User: Which surface does this 85-residue minibinder cover on its target, a type II toxin-antitoxin system RelE/ParE family toxin from a Hyphomicrobiales bacterium?

Target: MVSVIFSNKSVIDLDLIAGHIALDSPINAVLFIKKMRIHCKNLGQFPESHSIFSEVHPELRFSPHKRYIILYRFEKNEVLIERIIHSAQDILEILSN

Starting binder: ESRRERRREYRRIFRRGFRRFIRQLRRRGADEEELDELEDIVEELIDDEDFLDIEEIDVSKYKLSPELKAALLYLLARPGFFREI

Backbone model:
């Protein structure tokens, strides 16, 4: 199982999502955090099992989780979570920021 | 060095997100006195050097409504998520 690290942007992404959930249900926000952590930890078990996001950036992969997409890299035996975004969002626009 | 810088950035991110969450609760009509107490509790914990290593806090000792105790538990669950896995 390889190490999984969260980029600063992915931490901000997750914090905004969980905070929005917590306004209606703090309990559901805690469950969301726990389930997302399990999903991201599992990426370290099979880091190459998910689709490549773009042939231009072959190290960049995406993994769906509920209504979200986790964009991550697997390089040098390490998983780096780059972004956690809502699946309806424009991924290319988000990556340009 | 990289780990120390990453932990400082996580603390900054947490403080910003926590303050936004409190502002949003205030906008939704949460009791101002209880929000001040919640803010004081979390600000003291965020200032602690071991903030990201906090695993468990007994919230029963705080004089908060059940709703704000749940909010506190959520706010305290955030640090554990960002520990390296």
């Amino acid at each position: 199982m390889v190490s999984v690290i969260f980029s600063n942007k992915s931490v901000i992404d997750l914090d905004l999502i969980a905070g929005h959930i917590a306004l209606d249900s703090p309990i559901n926000a805690v469950l969301f955090i726990k389930k997302m952590r399990i999903h991201c930890k599992n990426l370290g078990q099979f880091p190459e099992s998910h689709s490549i996001f773009s042939e231009v950036h072959p190290e960049l992969r995406f993994s769906p989780h509920k209504r979200y997409i986790i964009l991550y890299r697997f390089e040098k035996n390490e998983v780096l979570i780059e972004r956690i975004i809502h699946s309806a969002q424009d991924i290319l626009e988000i990556l340009s920021n | 060095e990289s780990r120390r810088e990453r932990r400082r950035e996580y603390r900054r991110i947490f403080r910003r997100g926590f303050r936004r969450f409190i502002r949003q609760l205030r906008r939704r009509g949460a009791d101002e006195e209880e929000l001040d107490e919640l803010e004081d509790i979390v600000e003291e914990l965020i200032d602690d050097e071991d903030f990201l290593d906090i695993e468990e806090i007994d919230v029963s000792k705080y004089k908060l409504s059940p709703e704000l105790k749940a909010a506190l538990l959520y706010l305290l669950a955030r640090p554990g998520f960002f520990r390296e896995i």

Advisor: It covers a largely hydrophobic helical face, from Asn8 to Lys41, and the neighbouring strand at Val4 to Phe6, using its first and third helices and its tail. All structures and binding verdicts here come from computation, not experiment.

User: How does a candidate with binder mutations E9S and E32D fare?

Advisor: It scores above the start and becomes the incumbent, the design to build on. Glu9 rested against the target's Asn8, which Ser9 only grazes, and binder Tyr10 gains packing on target Phe6. Position 32 has no lasting contact either way. Neither mutation can be credited alone.

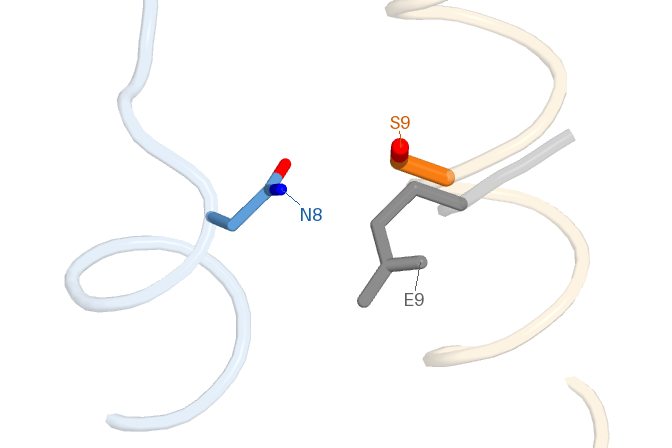
E9S beside target Asn8, with the old side chain gray, the new one orange and the target blue. These views use one predicted model apiece and draw its polar contacts as dashes; the description keeps to bonds found in a majority of the models.

User: What about E1M?

Advisor: It scores level with the incumbent and is not kept. Glu1 was free of the target, while Met1 brushes target Asn8, to which binder Ser9 now hydrogen-bonds.

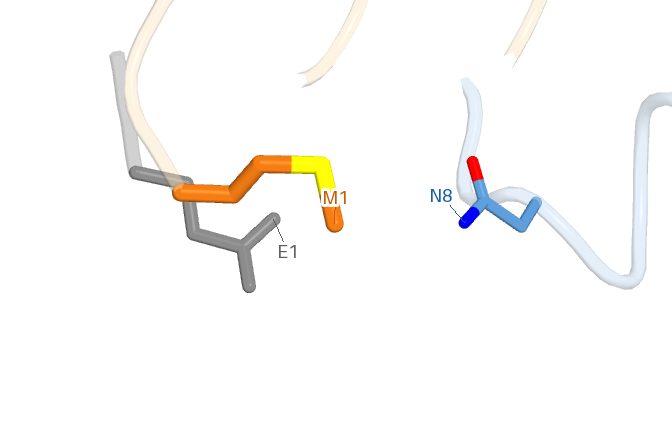
E1M near target Asn8.

User: And F21L with F82I?

Advisor: This candidate scores far below the incumbent. Phe21 covered target Ala22 and Leu23, and Phe82 covered target Phe6, Val11 and Leu14. Smaller side chains may fill these patches poorly, but no reliable pose emerges to check.

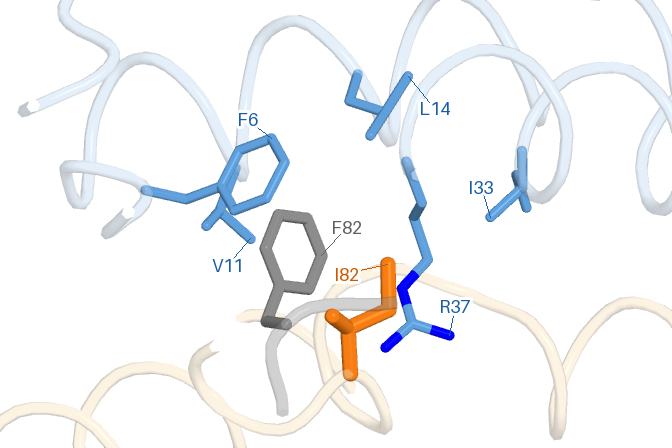
F82I with target Phe6, Val11 and Leu14.

User: R20Y and L25I?

Advisor: The pair scores below the incumbent. Arg20 lay against target Leu16, whereas Tyr20 finds no stable partner. Position 25 skims target Leu23 either way, so losing the arginine seems the likelier cause.

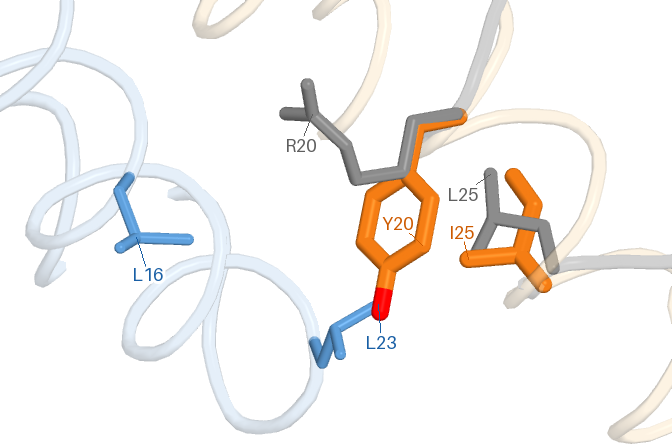
R20Y and L25I with target Leu16 and Leu23.

User: What do A70S and F81M do?

Advisor: They score about even, so the incumbent stays. Ser70 still meets target Pro26. Met81 loses a backbone hydrogen bond to target Arg37 but keeps the phenylalanine's packing, suggesting a flexible hydrophobic chain can serve here.

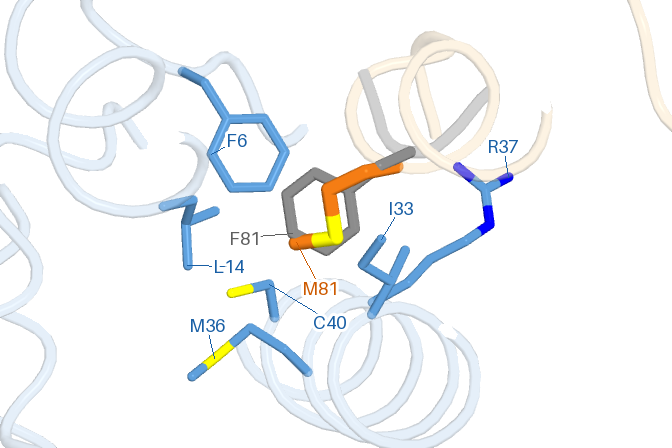
F81M among target Phe6, Leu14, Ile33, Met36 and Arg37.

User: R28N with A70W?

Advisor: That scores far below the incumbent, with no trustworthy pose. Arg28 hydrogen-bonded to the target's Leu23 backbone and paired with its Asp24, while Ala70 sat against its Pro26. Asparagine may be too short, tryptophan too bulky, or both.

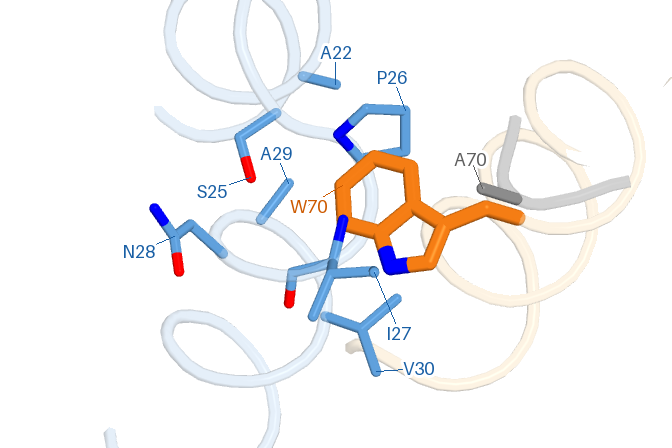
A70W overlaid on the earlier pose, near target Pro26 and Ile27.

User: F82M by itself?

Advisor: It scores on a par with the incumbent and is set aside. Met82 keeps target Val11 but gives up the ring's contacts with target Phe6 and Leu14, which appear dispensable in this design.

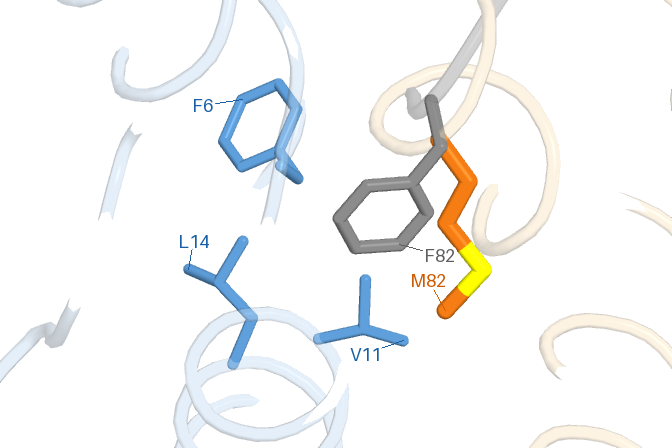
F82M with target Phe6, Val11 and Leu14.

User: How about F21Y and R83L?

Advisor: This candidate scores above the incumbent and replaces it. Tyr21 retains the packing on target Ala22 and Leu23 and adds a hydrogen bond to the Ala22 backbone. Leu83 loses a backbone hydrogen bond to target Arg37, but also removes a positive charge beside it. Binder Arg20 gains a salt bridge with target Asp15. Either mutation could be responsible.

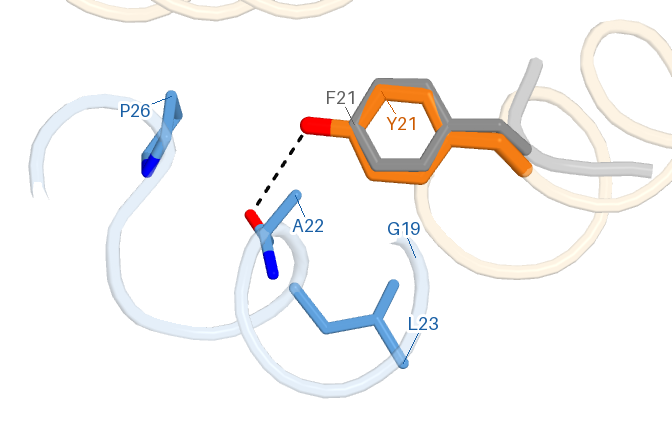
F21Y with target Ala22 and Leu23.

User: Then Y21L?

Advisor: Leucine scores below tyrosine. It still touches target Leu23 but loses both packing and hydrogen bonding at target Ala22, so the ring's reach and hydroxyl probably matter.

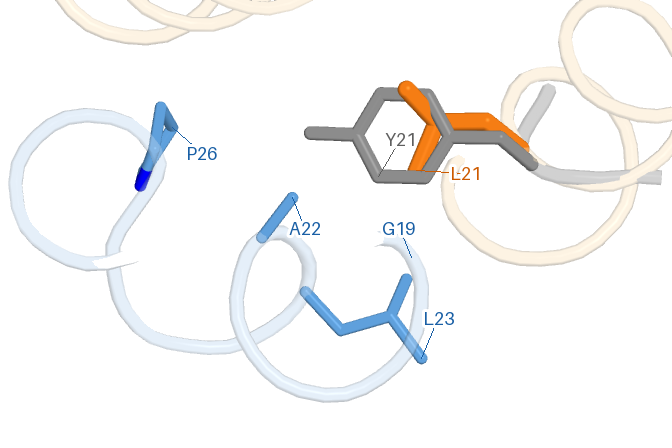
Y21L with target Ala22 and Leu23.

User: What happens with R78M?

Advisor: It scores above the incumbent and is carried forward. In the tail, Met78 trades arginine's salt bridge with target Asp15 for packing and still meets target Ile33. Binder Pro79 settles onto target Val11 and Leu14, though some other contacts go. With binder Arg20 already pairing with that aspartate, a nonpolar chain may suit this spot better.

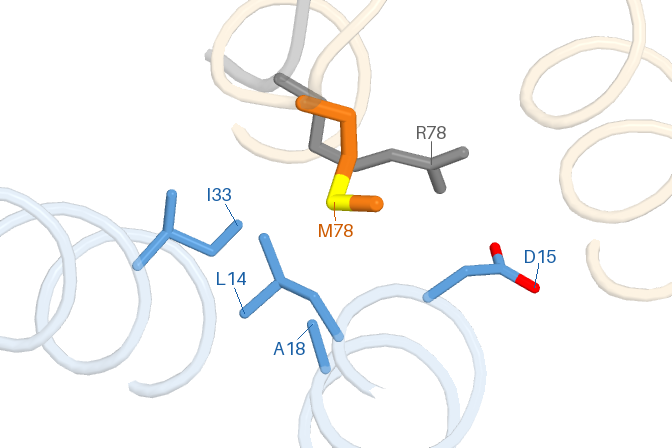
R78M with target Leu14, Asp15, Ala18 and Ile33.

User: And G17N?

Advisor: The candidate scores below the incumbent. In the first helix, Asn17 presses on target Asp15, which glycine hardly reached, and binder Arg20 loses its salt bridge. The added side chain may crowd that pairing.

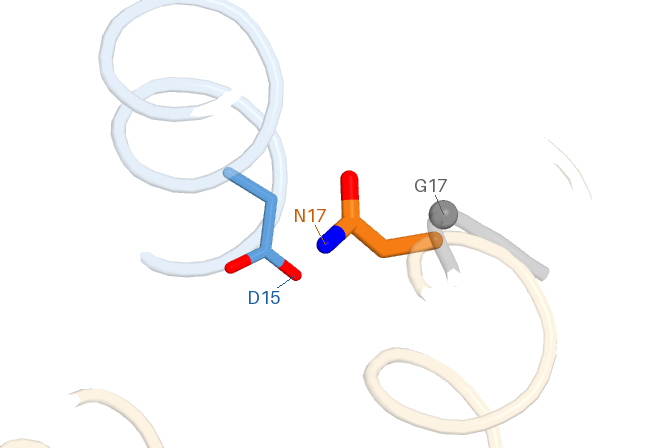
G17N beside target Asp15.

User: R28K?

Advisor: Lysine scores much the same, and arginine stays. The hydrogen bond to the target's Leu23 backbone survives while the salt bridge to its Asp24 goes, suggesting the bridge is expendable.

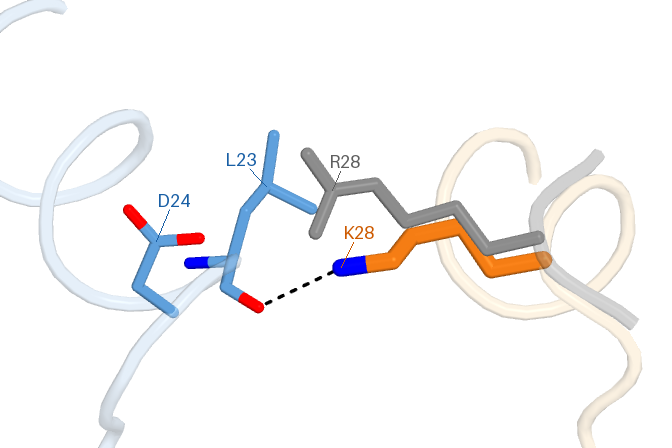
R28K with target Leu23 and Asp24.

User: Y10F together with F82M?

Advisor: Together they score below the incumbent. Lacking the hydroxyl, Phe10 loses the hydrogen bond to the target's Phe6 backbone, along with packing there. Met82 swaps target Phe6 and Arg37 for Val11. F82M was neutral earlier, which points to Y10F, although the background differed.

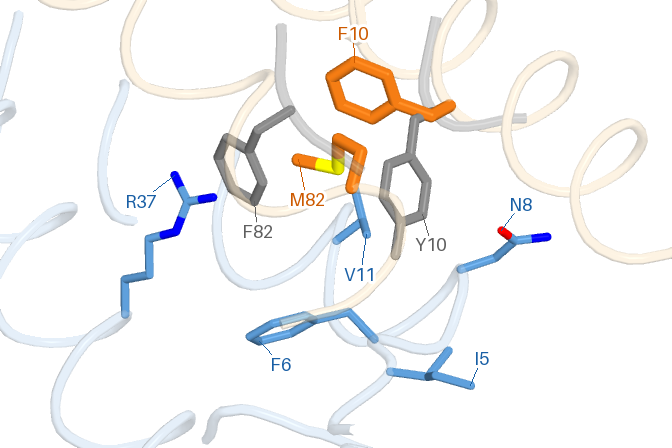
Y10F and F82M with target Phe6, Val11 and Arg37.

User: What does R20L do?

Advisor: It scores below the incumbent. Leucine cannot replace the salt bridge to target Asp15 and makes no lasting contact, supporting the idea that position 20 needs a long, positive side chain.

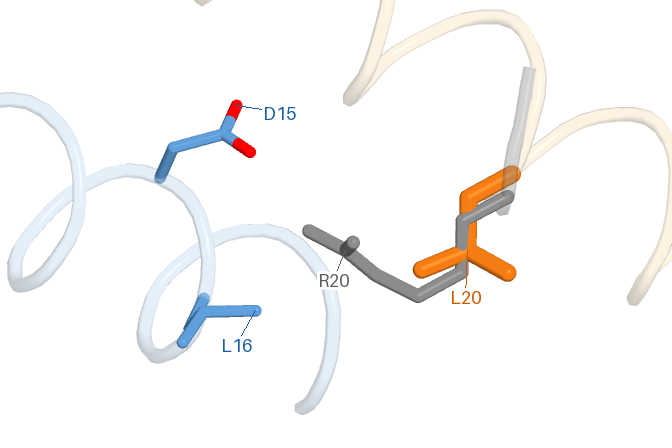
R20L with target Asp15 and Leu16.

User: R28A plus E84V?

Advisor: This pair scores far below the incumbent. Ala28 lets go of target Leu23 and Asp24, and Val84 loses the backbone hydrogen bond to target Arg37. Loosening both ends of the interface may explain the large drop.

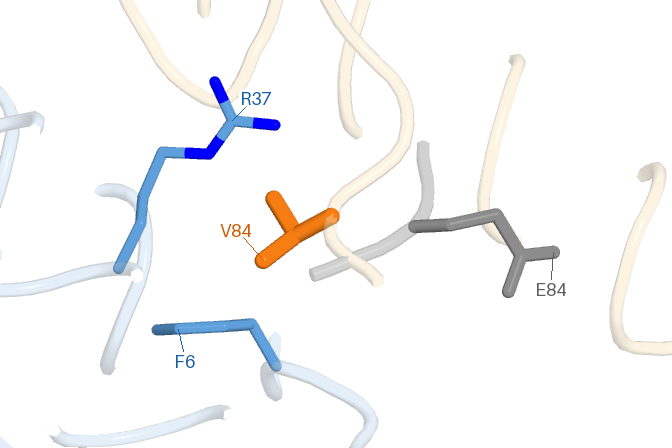
E84V with target Phe6 and Arg37.

User: How do R6K and Y21H compare?

Advisor: They score below the incumbent. Lys6 exchanges packing on target Ile5 for a hydrogen bond to the target's Phe6 backbone. His21 packs as tyrosine did but misses the bond to target Ala22, a plausible cause that is not isolated.

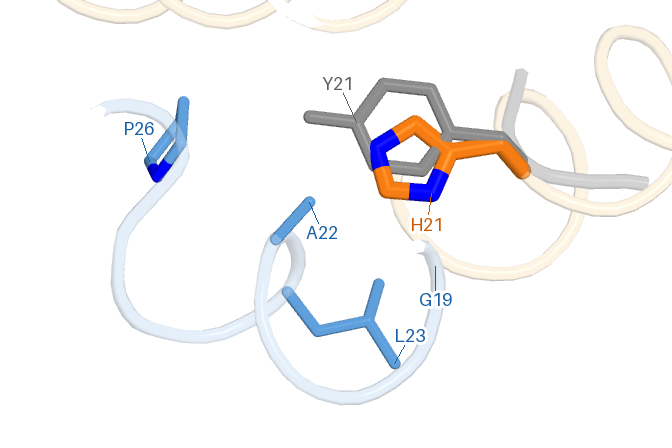
Y21H with target Ala22 and Leu23.

User: I13P and Y21R?

Advisor: The candidate scores far below the incumbent, and the pose shifts. Ile13 nestled among target Asn8, Val11 and Ile12; proline loses those contacts and may distort the first helix. Arg21 leaves target Ala22 and Leu23 to pair with Asp15.

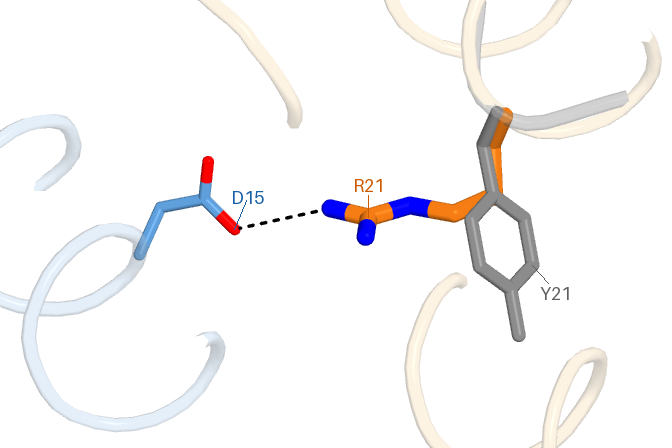
Y21R near target Asp15, with the old binder overlaid on the new pose.

User: What about R28E with I85L?

Advisor: That scores below the incumbent. Glu28 loses arginine's bonds to target Leu23 and Asp24, and shares the aspartate's charge. Leu85 keeps target Arg37 and Lys41 but loses the strand and Cys40. Both mutations may contribute.

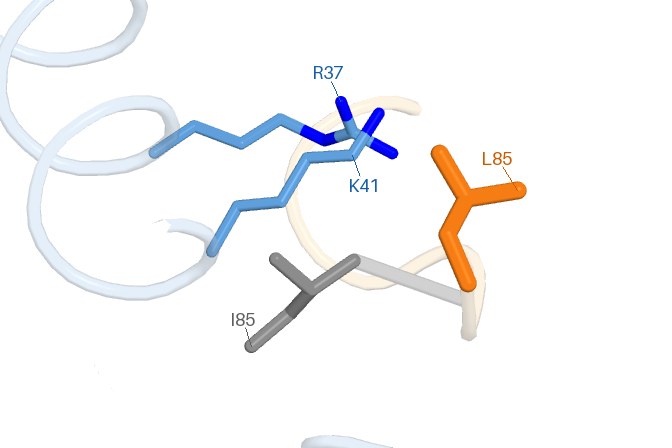
I85L near target Arg37 and Lys41, with the old binder overlaid on the new pose.

User: And A71V with E84R?

Advisor: These score below the incumbent. Val71 sits more fully on target Pro26 than alanine did. Arg84 keeps the backbone hydrogen bond to target Arg37 but brings a like charge close, so repulsion may outweigh the added packing.

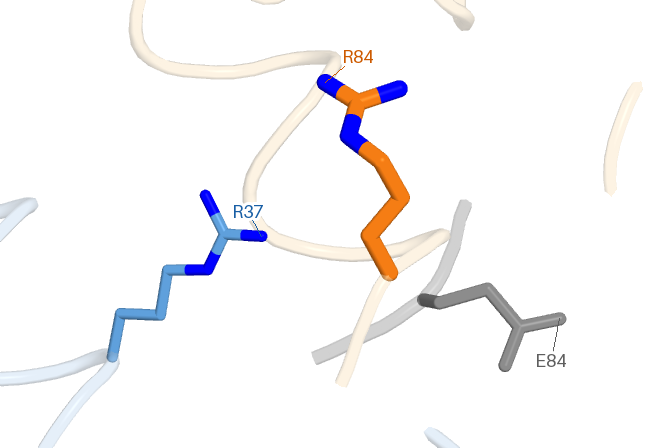
E84R beside target Arg37.

User: Which design is best overall, and what does this target want?

Advisor: The incumbent carrying E9S, E32D, F21Y, R83L and R78M, which scores far above the start and has a confidently predicted interface.

Final binder: ESRRERRRSYRRIFRRGFRRYIRQLRRRGADDEELDELEDIVEELIDDEDFLDIEEIDVSKYKLSPELKAALLYLLAMPGFFLEI

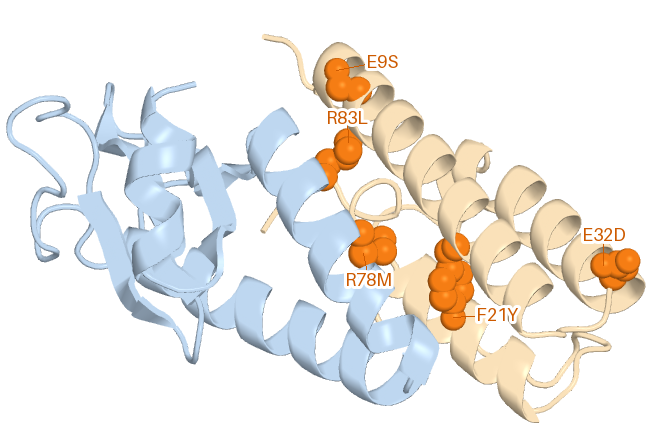
The final complex, with the target pale blue, the binder pale orange and mutated side chains as orange spheres.

The predictions favor hydrophobic packing edged by hydrogen bonds to the target's backbone. On the binder's first helix, that means tyrosines at 10 and 21, isoleucine at 13, arginine at 20 for target Asp15, and arginine or lysine at 28. On the third helix, a small residue at 70 fits against target Pro26, while Tyr74, never varied, spreads across the helical face. In the tail, they favor methionine at 78, a sizeable hydrophobic residue at 82, and Ile85 reaching the target's strand.

They disfavor leucine at 20 or 21 and crowding at 17. Less certainly, since these mutations came in pairs, they argue against proline at 13, short or acidic residues at 28, bulk at 70, and positive charge beside target Arg37.